Scientist: How does a small helical binder grip a site that mixes greasy patches with charged side chains and exposed backbone, spread over both strands and helices? The target is a transglycosylase from Bacilli.

Its sequence is: MGTEHQTCMCDECGTMLLVKGCSKVRKHDDGIREHYIKCPRCRTEYTSYYTNADIRRMQQKVKKLFALRATMKKETAFDLYTKKLKEAQKKLEAAMLQLKEEMSTPHPKISEG

The starting minibinder is: EEEEESEASEKEAIRAYRRFIDEVNEARDREEVKKIFDEALQESGGNVRAIAMMIGFYETIMDD

Colleague: It has to cover nonpolar surface while giving partners to the polar groups it buries. All the structures and outcomes here are computed predictions about the interface, not measurements.

Scientist: Let's compare each step's binder edits with the best design so far. Does Glu1Ser with Gly46Tyr sacrifice binding strength?

Colleague: No, predicted strength improves, and both edits are kept. Binder loop residue 46 retains its backbone hydrogen bond to target Met9, and its new ring rests against target Cys8. That added packing is the likelier cause, since position 1 has no stable contact before or after.

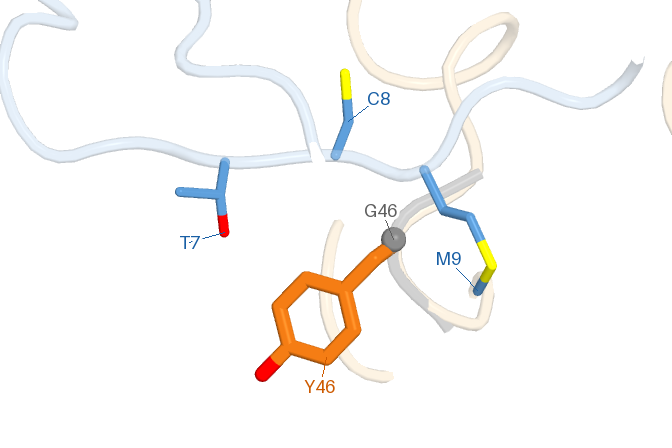
Gly46Tyr beside target Thr7, Cys8 and Met9, with the old side chain gray, the new one orange and target residues blue. These views use one predicted model apiece and draw its polar contacts as dashes; the discussion ignores those that don't recur across predictions.

Scientist: Can you tell me whether Ile21Thr with Asp29Ser improves or worsens binding?

Colleague: It worsens predicted binding, so both are dropped. In the binder's first helix, Ile21 lies against target Gln89, which the smaller, more polar threonine hardly reaches. Loop position 29 only grazes target Phe66 either way. Hydrogen bonds to target Asp11 and Ser48 also disappear.

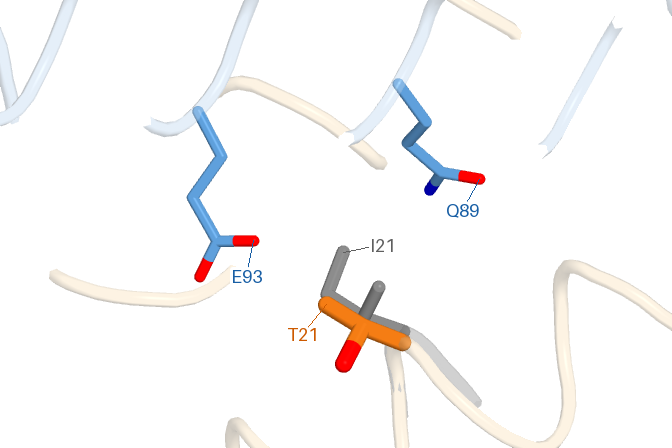
Ile21Thr with target Gln89 and Glu93.

Scientist: Can Phe57Leu with Glu59Asp be regarded as beneficial for engaging the target?

Colleague: No, the pair is predicted to be inconsequential and isn't kept. In the binder's third helix, Leu57 holds on to target Gln89 but loses Val62, while Asp59 gains a hydrogen bond to target Tyr49. Loss and gain may cancel.

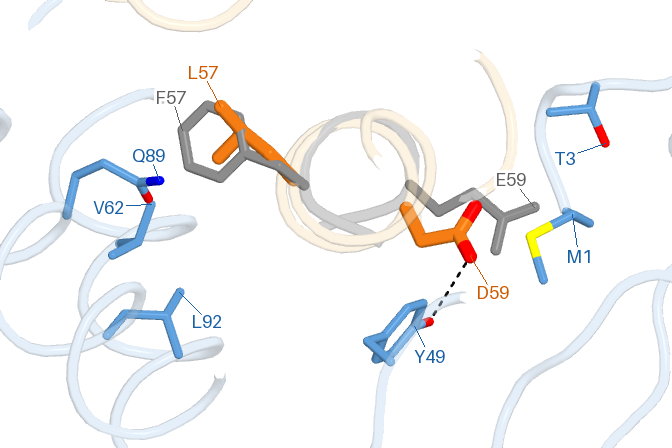
Phe57Leu and Glu59Asp with target Tyr49, Val62, Gln89 and Leu92.

Scientist: Does Ala52Ser with Thr60Asp sacrifice strength?

Colleague: Yes, predicted strength falls, and neither stays. Binder Ser52 still hydrogen-bonds to target Ser48, but Asp60 gives up threonine's packing against target Gln59 and Val62. A carboxylate probably suits that partly nonpolar patch poorly, though either edit could be responsible.

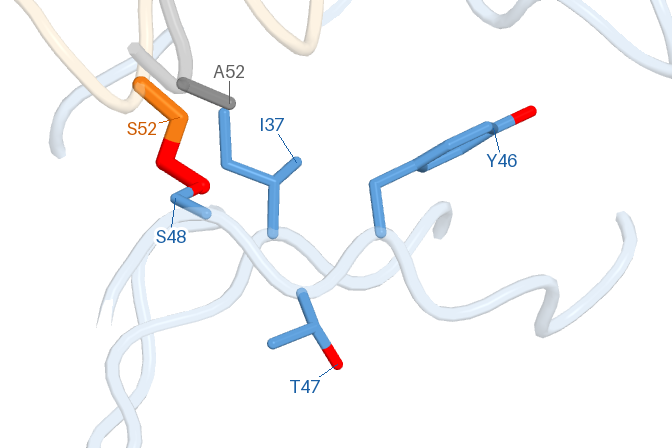
Ala52Ser with target Ile37, Tyr46, Thr47 and Ser48.

Scientist: Does Ser9Asp with Gly45Val improve or worsen binding?

Colleague: It greatly worsens predicted binding, and both are discarded. Binder Ser9, in the first helix, hydrogen-bonds to target Asp11, whereas aspartate puts two negative charges together, which probably repel. In the binder's loop, Val45 meets target Cys8 and takes over the backbone bond to Met9 from binder Tyr46, a shift that may also cost something.

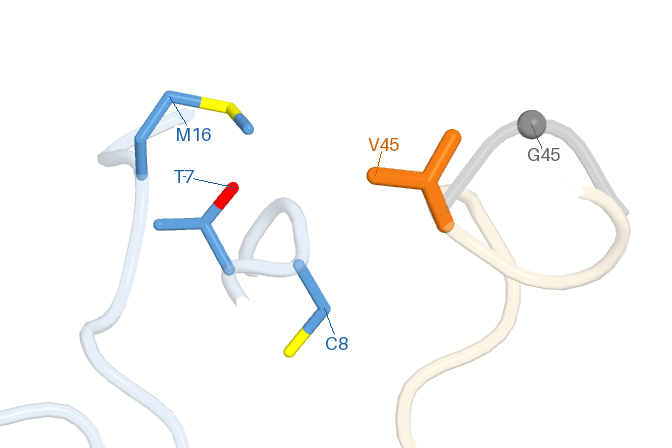
Gly45Val with target Thr7, Cys8 and Met16.

Scientist: Is Gly56Leu with Tyr58Gln beneficial for engagement?

Colleague: No, it is predicted to be strongly detrimental, so neither is kept. On the third helix, Leu56 gains packing against target Tyr49, but position 58 loses its ring's contact with target Thr3. Binder Ser9 and Tyr17 also lose their hydrogen bonds, suggesting that the pair shifts how the binder sits.

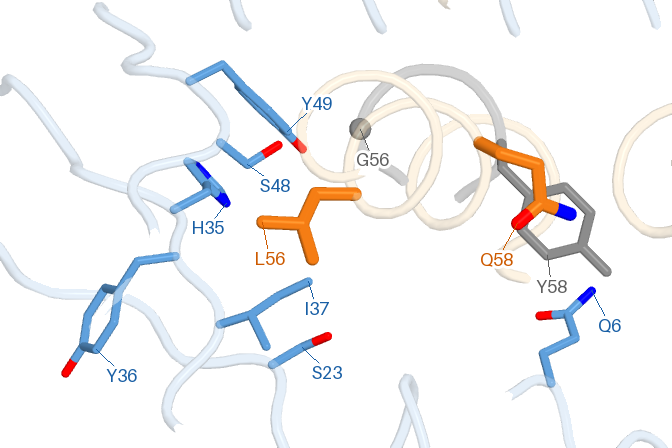
Gly56Leu and Tyr58Gln amid target Gln6, Ile37, Ser48 and Tyr49.

Scientist: Does Ile21Thr sacrifice strength when paired with Asp38Asn?

Colleague: Yes, modelled strength drops, and both are set aside. Threonine again loosens the contact with target Gln89, while Asn38 in the second helix loses aspartate's hydrogen bond to target Gln6. Two setbacks cast suspicion on Ile21Thr, but it never appears alone.

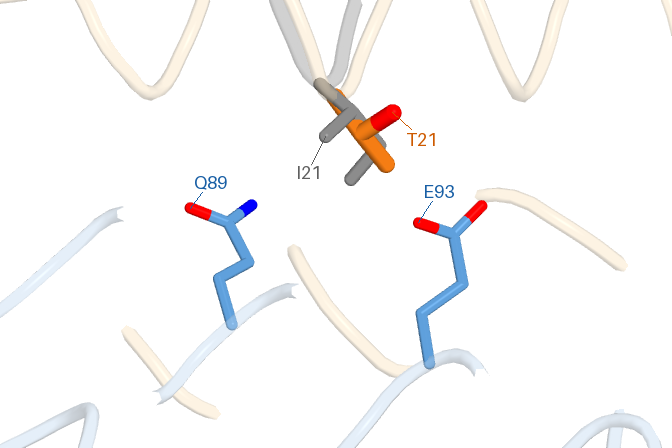
Ile21Thr near target Gln89 and Glu93.

Scientist: Can you tell me whether Leu41Ile with Ile51Val improves or worsens binding?

Colleague: It improves predicted binding, giving a new best design so far. In the second helix, Ile41 settles against target Gln6, which leucine only brushes. In the third, Val51 keeps target Cys8 and Val19 and adds Ile37 despite being smaller. Both positions stay hydrophobic, so a better match of shapes is the plausible reason.

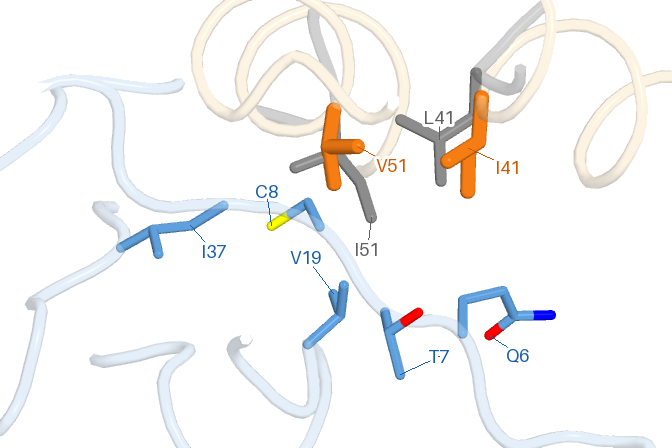
Ile51Val and Leu41Ile with target Gln6, Cys8, Val19 and Ile37.

Scientist: Can Ala52Gln with Ile55Phe be regarded as beneficial?

Colleague: No, it is detrimental in the prediction and isn't adopted. Both larger side chains reach further: binder Gln52 hydrogen-bonds to the backbone of target His35 and Tyr36, and binder Phe55 meets target Thr3, Val19 and Lys20. But binder Tyr17 lets go of target Glu93, so bulk here may disturb the fit elsewhere.

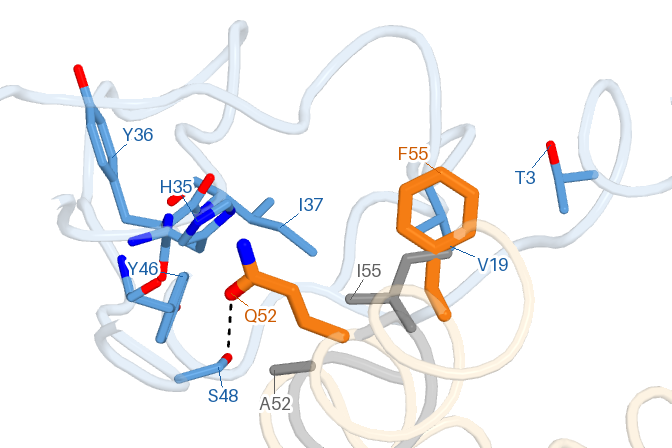
Ala52Gln and Ile55Phe with target Thr3, Val19, His35, Tyr36 and Ser48.

Scientist: Does Asn47Thr with Ile61Glu sacrifice strength?

Colleague: Yes, computed strength is lost, so both are dropped. Loop position 47 makes only glancing contact either way. Binder Glu61 still lies against target Phe66 and adds a hydrogen bond to Gln89, but that may not repay the cost of stripping water from a charge beside an aromatic ring.

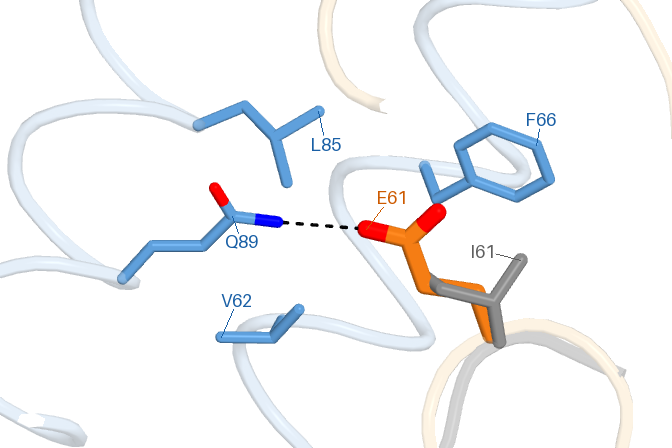
Ile61Glu with target Val62, Phe66, Leu85 and Gln89.

Scientist: Does Phe37Tyr with Tyr46Asn improve or worsen binding?

Colleague: Neither; the prediction looks neutral, and the binder keeps Phe37 and Tyr46. Tyrosine at 37 adds a hydrogen bond to target Gln6, though binder Ile41 loses its packing there. Asparagine at 46 preserves the contacts with target Cys8 and Met9 and bonds to the Thr7 backbone, so a ring seems optional in this loop.

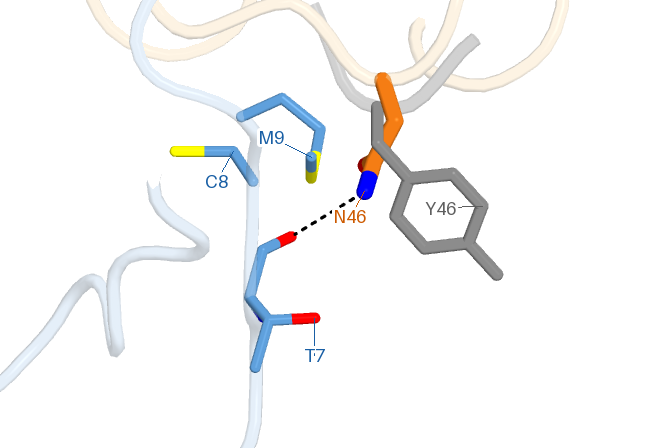
Tyr46Asn with target Thr7, Cys8 and Met9.

Scientist: Is Lys34Asn with Asp64Ser beneficial for engagement?

Colleague: No, it is predicted to make little difference and isn't kept. Position 34, in the second helix, trades a faint contact with target Glu4 for one with Gln6. The binder's last residue loses its light touch on target Lys63. Such marginal contacts probably contribute little.

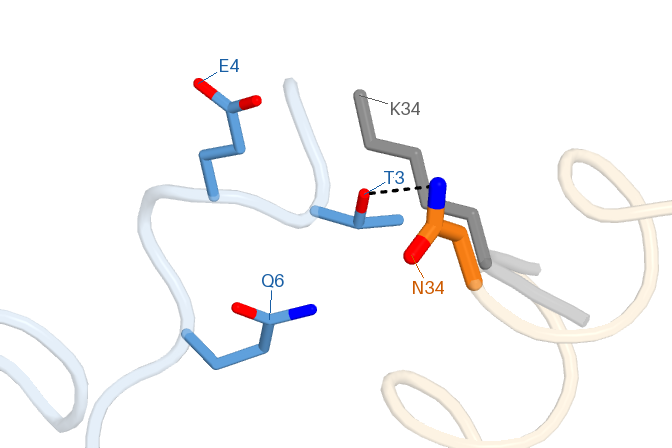
Lys34Asn with target Thr3, Glu4 and Gln6.

Scientist: Does Val24Arg with Ala27Tyr sacrifice strength?

Colleague: No, predicted strength is preserved, though neither edit carries forward. Position 24 only skims the target with either residue. Loop position 27 bonds to target Arg69 through its backbone, which tyrosine offers just as alanine does.

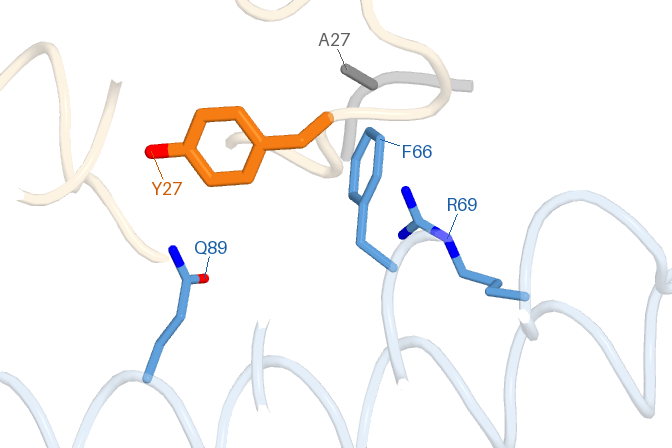
Ala27Tyr with target Phe66, Arg69 and Gln89.

Scientist: Can you tell me whether Asn25Phe with Ile55Met improves or worsens binding?

Colleague: It improves modelled binding, and both join the best design so far. In the first helix, position 25 gives up target Arg69 and Lys86 to lay its ring against Gln89 and Lys90, while binder Arg28 picks up a backbone bond to target Arg69. Flexible Met55 nestles against target Val19, which isoleucine scarcely reaches. Added packing at either place could explain the gain.

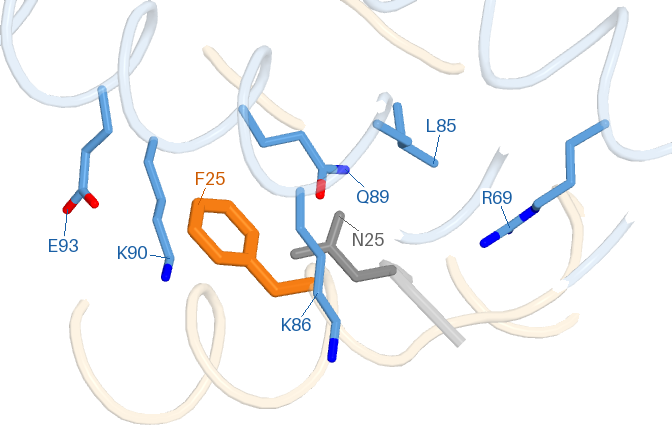
Asn25Phe with target Arg69, Lys86, Gln89 and Lys90.

Scientist: Can Lys34Ser with Asp63Glu be regarded as beneficial?

Colleague: No, it looks inconsequential in the prediction, and neither stays. Binder Lys34 now hydrogen-bonds to the backbone of target Thr3, and serine loses that bond at little apparent cost. Position 63 keeps its backbone bond to target Lys63 with either acid.

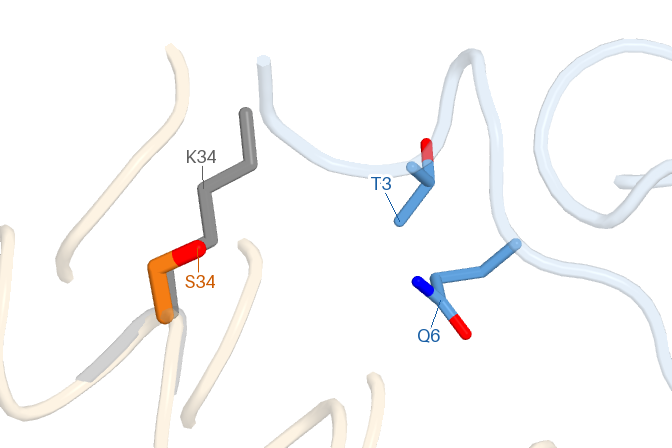
Lys34Ser with target Thr3 and Gln6.

Scientist: Does Phe37Asn with Ala52Ser sacrifice strength?

Colleague: Yes, predicted strength falls sharply, and both are discarded. Binder Asn37 replaces ring packing against target Gln6 with a hydrogen bond. Binder Ser52 still touches target Ser48 but loses the backbone bond to it and the contact with Ile37. Since the step with tyrosine at 37 is neutral, losing the ring may matter, though serine could share the blame.

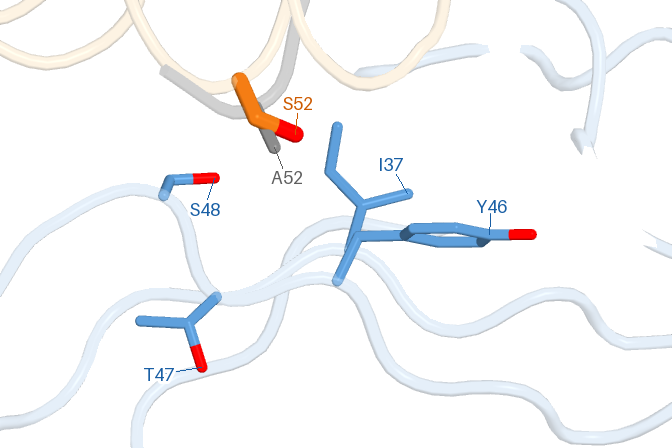
Ala52Ser beside target Ile37, Tyr46, Thr47 and Ser48.

Scientist: Does Glu2Arg with Lys34Tyr improve or worsen binding?

Colleague: Neither; predicted binding is about the same, so they aren't kept. Near the binder's start, Arg2 forms a new salt bridge with target Glu12. Binder Tyr34 swaps the bond to target Thr3 for packing against Met1 and Gln6, while binder Asp38 loses its bond to that glutamine. These trades may balance.

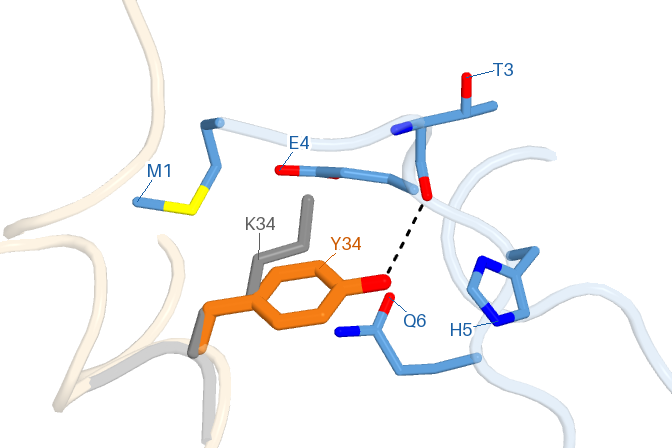
Lys34Tyr with target Met1, Thr3 and Gln6.

Scientist: Which design comes out best overall?

Colleague: The one carrying Glu1Ser, Asn25Phe, Leu41Ile, Gly46Tyr, Ile51Val and Ile55Met. It is predicted to bind far better than the start, with a confidently modelled interface.

Its sequence is: SEEEESEASEKEAIRAYRRFIDEVFEARDREEVKKIFDEAIQESGYNVRAVAMMMGFYETIMDD

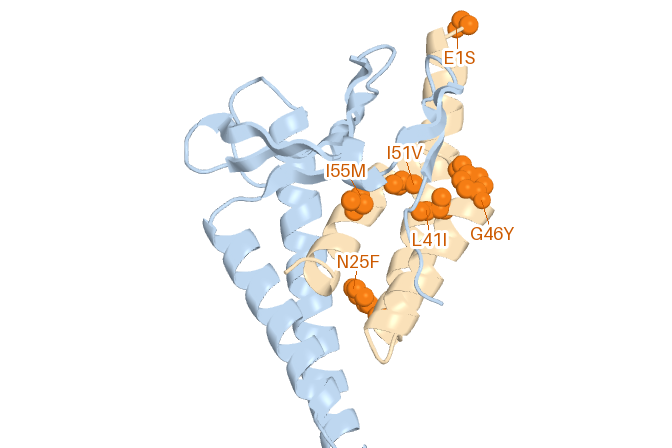
The whole final complex, with the target pale blue, the binder pale orange and side chains that differ from the start as orange spheres.

Scientist: So what does this target want from a binder?

Colleague: On the target's strands, around Cys8, Val19 and Ile37, the predictions favor compact nonpolar side chains at binder Val48, Val51 and Ala52, with flexible Met55 alongside. Binder position 46 should pack against target Cys8 while bonding to the Met9 backbone, and a ring at 37 works with Ile41 to cover target Gln6.

On the target's helices, they favor binder Phe25 and Phe57 against target Gln89, binder Thr60 against target Gln59 and Val62, and binder Ile61 against target Phe66. Polar pairs complete the interface: binder Ser9 and Arg49 meet target Asp11, while binder Arg18, Glu26 and Arg28 form salt bridges with target Glu93, Lys86 and Glu75, respectively.

Scientist: And what should a designer avoid?

Colleague: Because the edits come in pairs, individual blame is an inference. Still, the predictions disfavor an acid beside target Asp11, acids at binder positions 60 and 61, threonine at 21, larger polar residues at 52, bulk in place of Gly45 or Gly56, and losing the rings at 37 or 58. Position 34 seems tolerant. An extra hydrogen bond or salt bridge is no guarantee of progress, and each predicted gain here comes with added packing.